The target is the HigA family addiction module antitoxin from Dolichospermum circinale.

Target sequence: MNYHDFAEVLEISHQTIQEIINGEKSITVDIAIRLGKALGNGLRLWLNLQQKVDVWDALQSHQQEYNKVMTLVYKKYEFYHSLSTSINSNN

Starting binder sequence: MSEEEKEEAKKILKEALKEGGYEGFNRSFQELISDLESKEDFNPEFLKELQRIFLKVLAEAFSE

Co-folded model of the target and the binder:
């Protein structure tokens, strides 16, 4: 597969594009900015997608550490319904 | 995502790009994201898979 023309649009190497498409390299902030500009679909779209994945990865890797953090403002979090213990009571 | 779901997403994105250009392509991508996020069994890994499909379809369009 020849991604050379697409790589030129983004001003990055053909190798980088192949690595991203093959799942060998993550989309960095730098690449997200380039994609958002090239496609006109905005940096926010790409950053939001990246953030969702990064949060998931962090929770899978470090949940025990996060569970040690004391909650200082419980009543504010009731507003978001994210304080439902059924969701966050996982092991 | 199942292989069947990946192929369907690829077909949708290819048709959107052909018929609606980059605007149609972008809109279809956002719709597919929303569809994935609405699933009861949603996993953020599905977004990674969809991103790769999106980029592959786009990159292949430049190879024509």

All structures and binding changes described here are computed predictions, not experimental observations.

In the starting binder, Pro44 rests against target Trp56, and Phe54 against target Leu39 and Trp46. How does P44A/F54V alter recognition of the target?

Prediction: Recognition is essentially unchanged, so the starting design remains the running best. Ala44 touches target Val53 and Trp56, while Val54 keeps only Trp46. Binder Tyr22 now meets target Leu39, perhaps compensating for the missing ring.

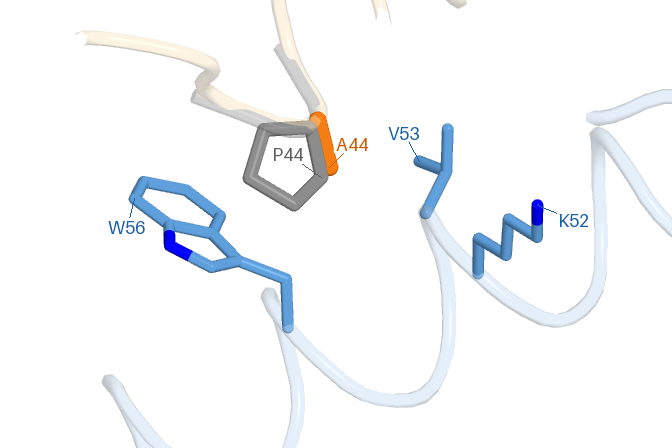
P44A near target Lys52, Val53 and Trp56, with the old side chain gray, the new one orange and target residues blue. The close-ups each come from a single predicted structure, whose polar contacts are dashed; the text goes by what most predictions agree on, which may be fewer bonds.

Binder Glu40 lies in a loop, without lasting target contact. Is E40P good or bad news for binding?

Prediction: Neither, and the substitution is not kept. Pro40 also stays clear of the target, which probably explains the indifference.

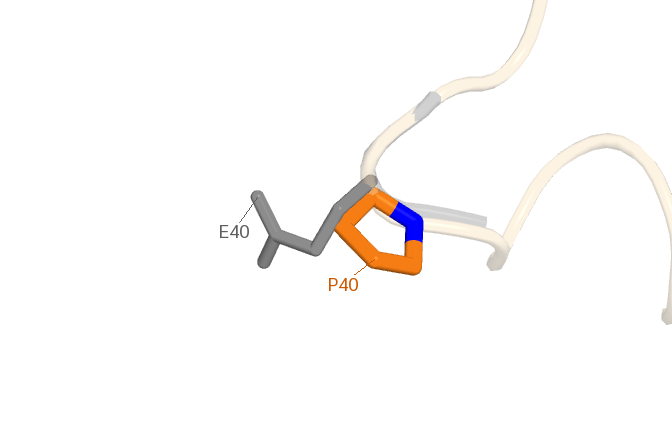
E40P, with no target residue near enough to show.

Binder Pro44, in helix 3, contacts target Trp56. Does the P44K variant bind less or more avidly than the running best?

Prediction: Less avidly. Lys44 touches target Val53 and Trp56 and forms a salt bridge with Asp57. The added contacts do not pay off, possibly because this position suits a compact residue.

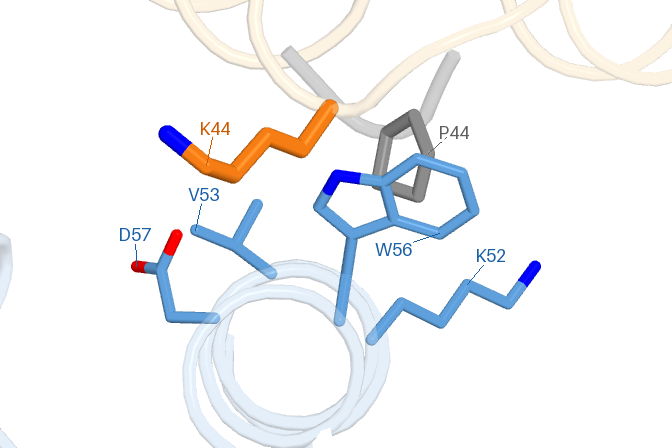
P44K beside target Lys52, Val53, Trp56 and Asp57.

Binder Glu45, in helix 3, sits close to the similarly charged target Asp57. What is the binding outcome of E45G?

Prediction: An improvement, making this the running best. Gly45 only grazes target Trp56, so relief of charge repulsion is the likely benefit. Elsewhere, binder Arg52 gains hydrogen bonds to the backbone of target Ile21 and Asn22.

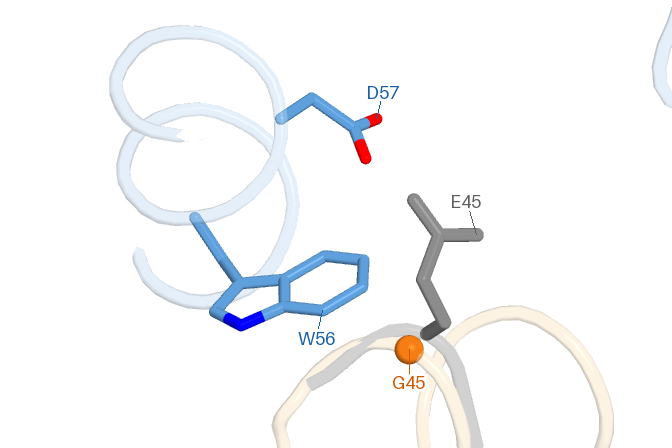
E45G beside target Trp56 and Asp57.

Binder Ile33, in helix 2, now just brushes target Leu45 and Leu49. How does I33V alter recognition?

Prediction: Recognition worsens. Val33 sits against target Leu49, while binder Gln51 loses contact with target Ile27 and Trp46. The contacts at position 33 itself do not explain the decline.

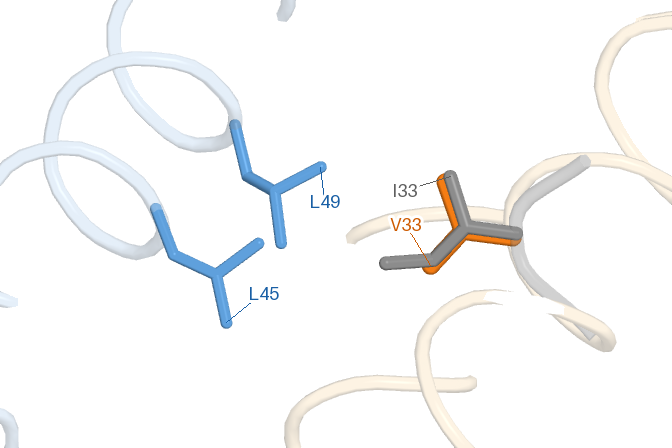
I33V with target Leu45 and Leu49.

Binder Gln30, also in helix 2, makes only glancing contact with target Leu45. Is Q30L good or bad news for binding?

Prediction: Good news, and Q30L joins E45G in the running best. Leu30 settles against target Leu45, whose hydrocarbon side chain presumably suits another leucine better than a polar amide.

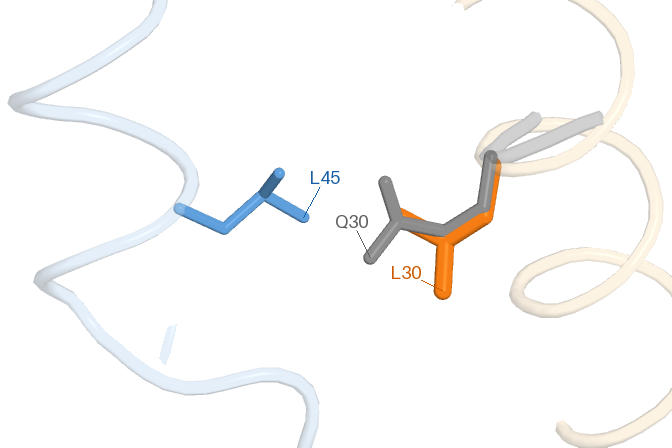
Q30L next to target Leu45.

Binder Asn43 leans on target Trp56 from a loop. Does the N43V variant bind less or more avidly than the running best?

Prediction: About equally avidly, so Asn43 stays. Val43 meets the same tryptophan, and its greater hydrophobicity seems to add little here.

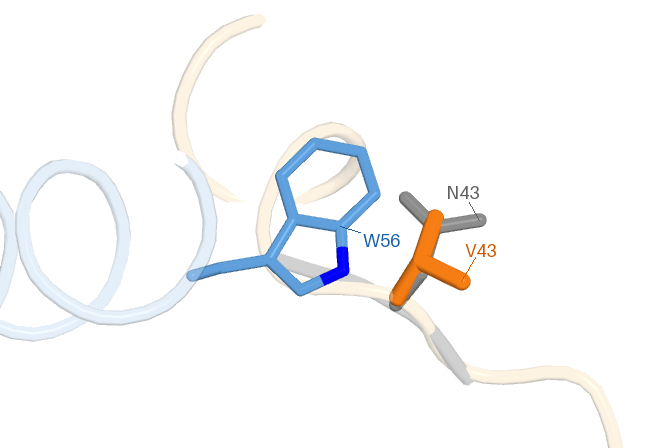
N43V next to target Trp56.

Binder Leu58, in helix 3, fits against target Phe6 and Leu39. What is the binding outcome of L58W?

Prediction: A large reduction. Trp58 keeps both partners and also reaches target Ala38, so lost contacts are not the explanation. The bulky indole may fit poorly in a space that accommodates leucine.

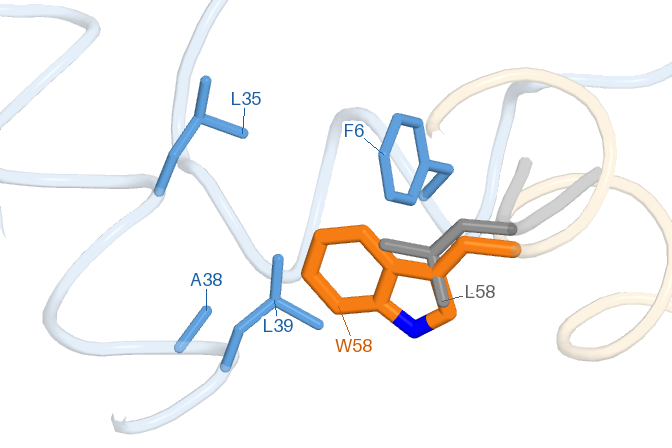
L58W among target Phe6, Leu35, Ala38 and Leu39.

Binder Pro44 touches target Trp56, and binder Lys56 touches target Ile21. How does P44I/K56H alter recognition?

Prediction: Recognition worsens sharply. Ile44 contacts target Lys52, Val53 and Trp56, His56 switches to target Met1, and binder Leu47 loses target Lys52. Crowding by isoleucine is plausible, but the two substitutions cannot be judged separately.

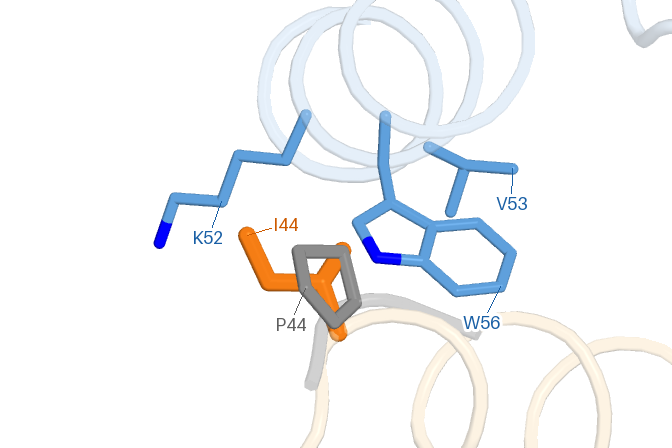
P44I with target Lys52, Val53 and Trp56.

The running best still has Pro44 against target Trp56. Is P44R good or bad news for binding?

Prediction: Bad news. Arg44 keeps that contact and forms a salt bridge with target Asp57, while binder Gln51 loses target Trp46. As with lysine, accommodating a long charged side chain appears to cost more than the ion pair returns.

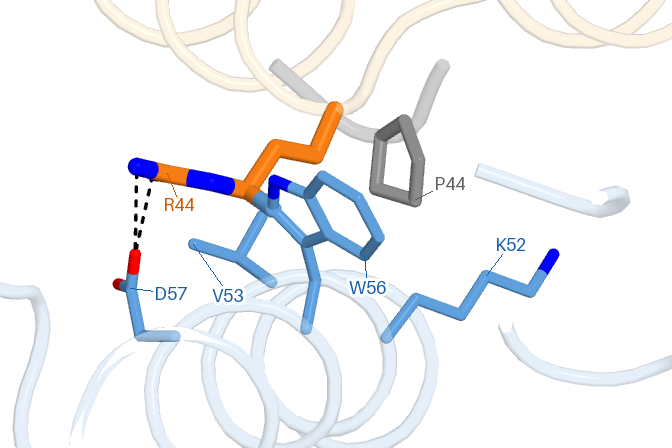
P44R with target Lys52, Val53, Trp56 and Asp57.

Binder Phe29, in helix 2, nestles among target Leu45, Trp46 and Leu49. Binder Lys48, in helix 3, touches target Val53 and forms a salt bridge with Asp57. Does the F29T/K48M variant bind less or more avidly than the running best?

Prediction: Far less avidly. Thr29 scarcely reaches target Leu45, and Met48 keeps Val53 but cannot form the salt bridge. Binder Leu30 also loses its target contact, and Arg52 its hydrogen bonds to the target backbone. Lost aromatic packing, lost charge pairing or both could be responsible.

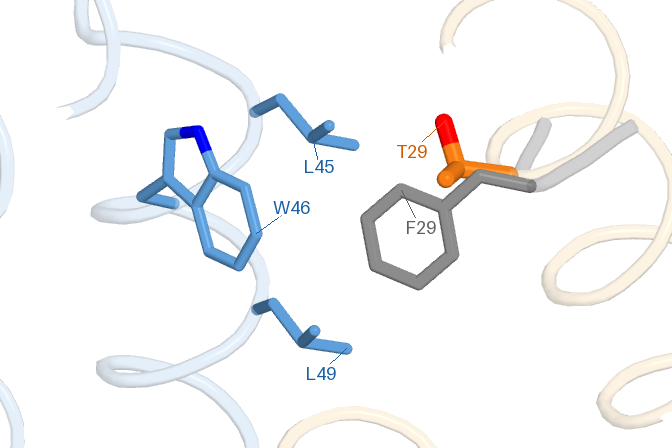
F29T facing target Leu45, Trp46 and Leu49.

Binder Ala59, late in helix 3, contacts target Tyr3 and Phe6. What is the binding outcome of A59W?

Prediction: No meaningful shift, and Ala59 stays. Trp59 instead lies against target His14, Ile17, Gln18 and Ile21, while binder Leu55 loses target Trp46. The new packing may simply offset what is given up.

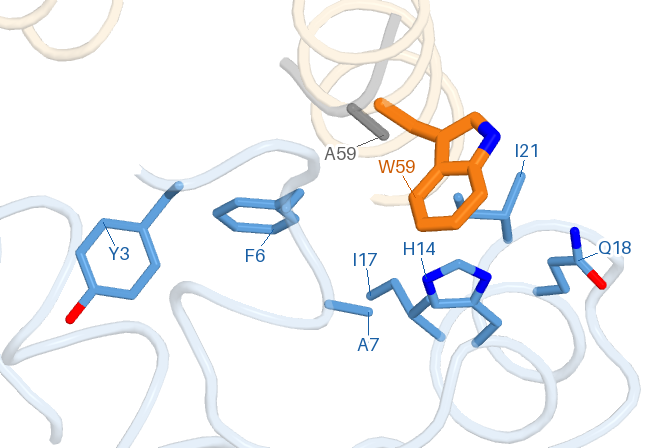
A59W amid target Tyr3, Phe6, His14, Ile17, Gln18 and Ile21.

In helix 3, binder Gln51 touches target Ile27 and Trp46. Its neighbour Arg52 lies along target Ile21, Asn22 and Gly23, hydrogen bonding to the backbone of the first two. How does Q51D/R52Y alter recognition?

Prediction: Recognition worsens greatly. Asp51 makes only marginal contacts, and Tyr52 retains just target Gly23, without the hydrogen bonds. A carboxylate probably suits these nonpolar surroundings poorly, though either substitution could account for the decline.

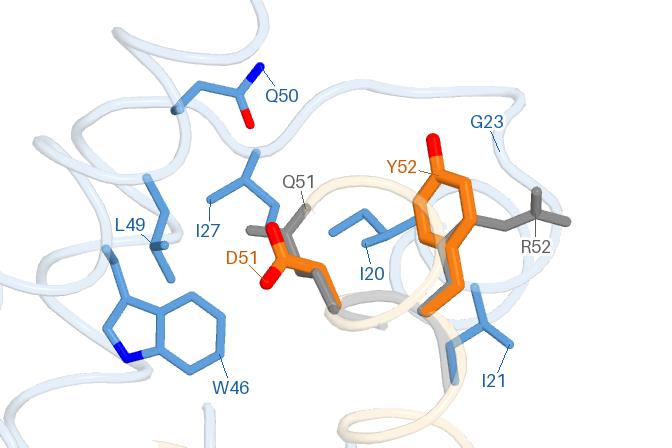
Q51D/R52Y near target Ile21, Gly23, Ile27, Trp46 and Leu49.

At opposite ends of helix 3, binder Pro44 meets target Trp56, and binder Phe62 meets target Asp5, Phe6 and Val9. Is P44A/F62L good or bad news for binding?

Prediction: Good news, and both substitutions enter the running best. Ala44 touches target Lys52 and Trp56, while Leu62 keeps target Phe6 and Val9 and leaves the charged Asp5. The smaller side chains may fit more comfortably, but neither is tested alone, so neither can claim the gain.

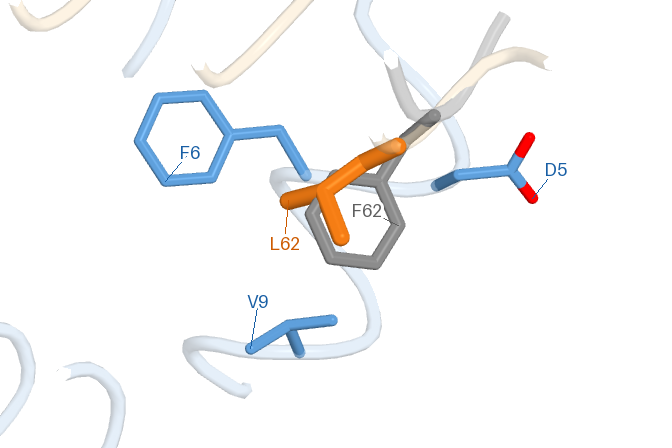
F62L beside target Asp5, Phe6 and Val9.

Binder Leu55, midway along helix 3, is surrounded by target Phe6, Ile21, Leu35 and Trp46. Does the L55V variant bind less or more avidly than the running best?

Prediction: Much less avidly. Val55 retains target Phe6 and Ile21 but no longer reaches Leu35 or Trp46. The shorter side chain likely leaves this hydrophobic pocket underfilled, and valine is also less suited to helices.

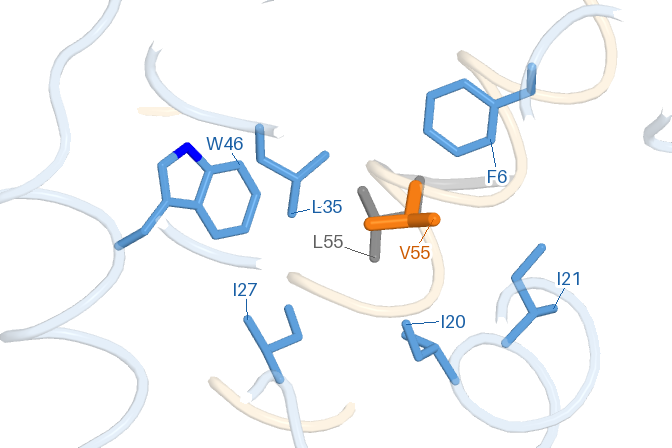
L55V among target Phe6, Ile21, Leu35 and Trp46.

Binder Glu23, in helix 2, has no stable target partner, while binder Gln51 now touches target Ile27 and Leu49. What is the binding outcome of E23V/Q51M?

Prediction: An improvement, and both are carried forward. Val23 remains off the interface, and Met51 lies against target Trp46 and Leu49. Binder Phe25 and Ile33 gain contacts with target Leu39 and Leu49, respectively. Flexible, nonpolar methionine plausibly suits this patch, although an indirect contribution from Val23 cannot be excluded.

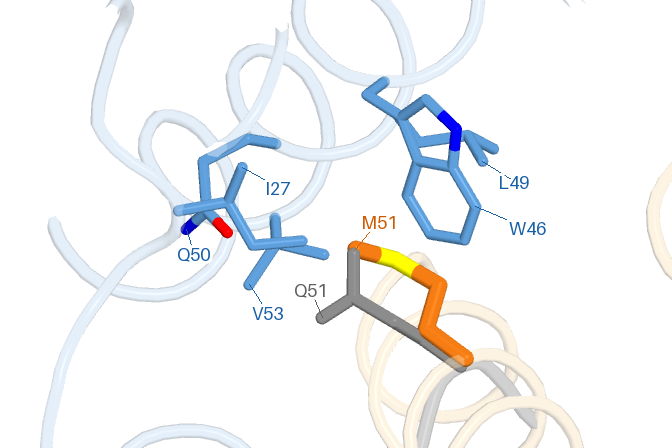
Q51M near target Ile27, Trp46, Leu49, Gln50 and Val53.

Binder Phe54, in helix 3, presses against target Leu39 and Trp46. How does F54K alter recognition?

Prediction: Recognition worsens severely. Lys54 keeps only target Trp46. Valine also gives up Leu39 in P44A/F54V without an overall penalty, which suggests that the trouble here is a charge in a hydrophobic site.

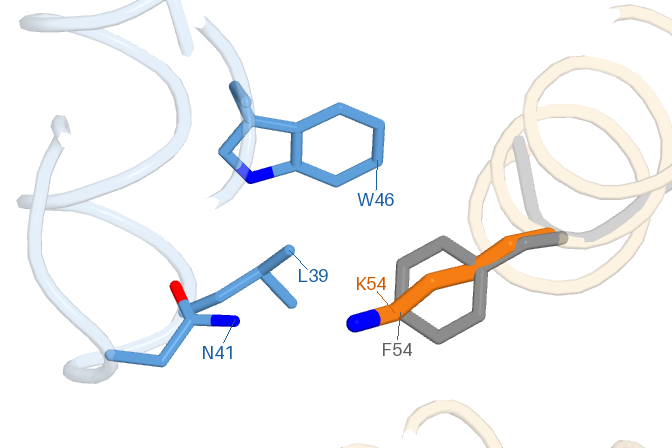
F54K with target Leu39, Asn41 and Trp46.

Binder Ile33 contacts target Leu49, and binder Leu62 contacts target Phe6 and Val9. Is I33V/L62F good or bad news for binding?

Prediction: Bad news. Val33 hardly reaches target Leu49, Phe62 regains target Asp5, and binder Leu55 loses target Phe6. Since I33V is unfavorable alone in an earlier variant, this result need not count against Phe62.

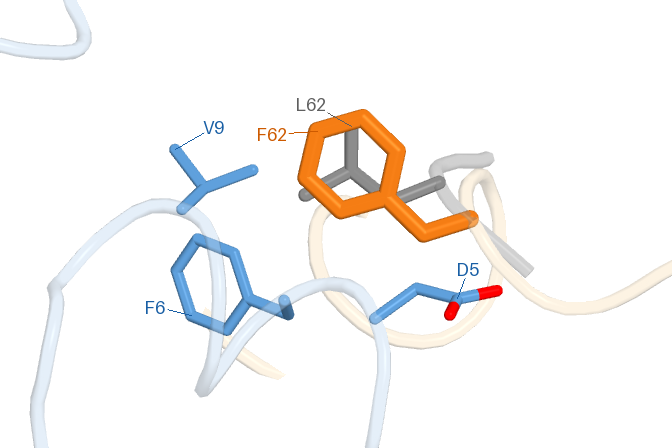
L62F beside target Asp5, Phe6 and Val9.

Binder Phe46, in helix 3, makes no persistent target contact. Binder Arg52 touches target Ile21, Asn22 and Gly23 and hydrogen bonds to the Ile21 backbone. Does the F46D/R52Q variant bind less or more avidly than the running best?

Prediction: About equally avidly, and neither substitution is kept. Asp46 stays off the interface, while Gln52 hydrogen bonds to the backbone of target Ile21 and Asn22. Donating those bonds may matter more at position 52 than carrying a positive charge.

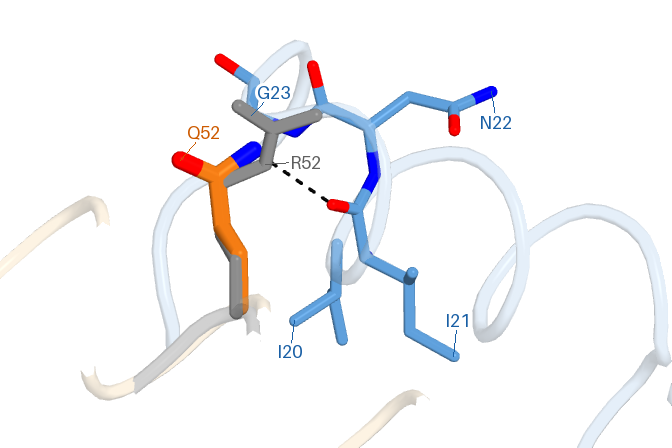
R52Q alongside target Ile20, Ile21, Asn22 and Gly23.

The best design overall carries E23V/Q30L/P44A/E45G/Q51M/F62L. It is predicted to bind far better than the starting design, with a confidently modelled interface.

Final binder sequence: MSEEEKEEAKKILKEALKEGGYVGFNRSFLELISDLESKEDFNAGFLKELMRIFLKVLAEALSE

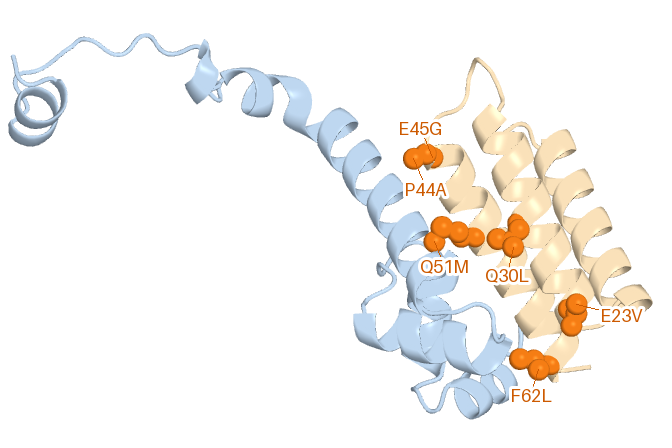
The final complex, with the target pale blue, the binder pale orange and side chains that differ from the start as orange spheres.

For this target, the predictions favor a closely fitted hydrophobic face built from binder helices 2 and 3. Helix 2 supplies Phe29, Leu30 and Ile33 to the patch formed by target Leu45, Trp46 and Leu49. Helix 3 places a nonpolar residue at 54 and leucines at 55 and 58 against the surface around target Phe6, Leu35, Leu39 and Trp46. Binder Met51 and Leu62 extend this face, though each is supported only as part of a pair.

Around the edges, the predictions favor a small residue at binder position 44, no negative charge at 45, and a side chain at 52 that can hydrogen bond to the backbone of target Ile21. The salt bridge from binder Lys48 to target Asp57 is probably worth keeping. They disfavor long basic side chains at binder position 44, shortening to valine at 33 or 55, tryptophan at 58, and charge within the hydrophobic face at 54 and possibly 51.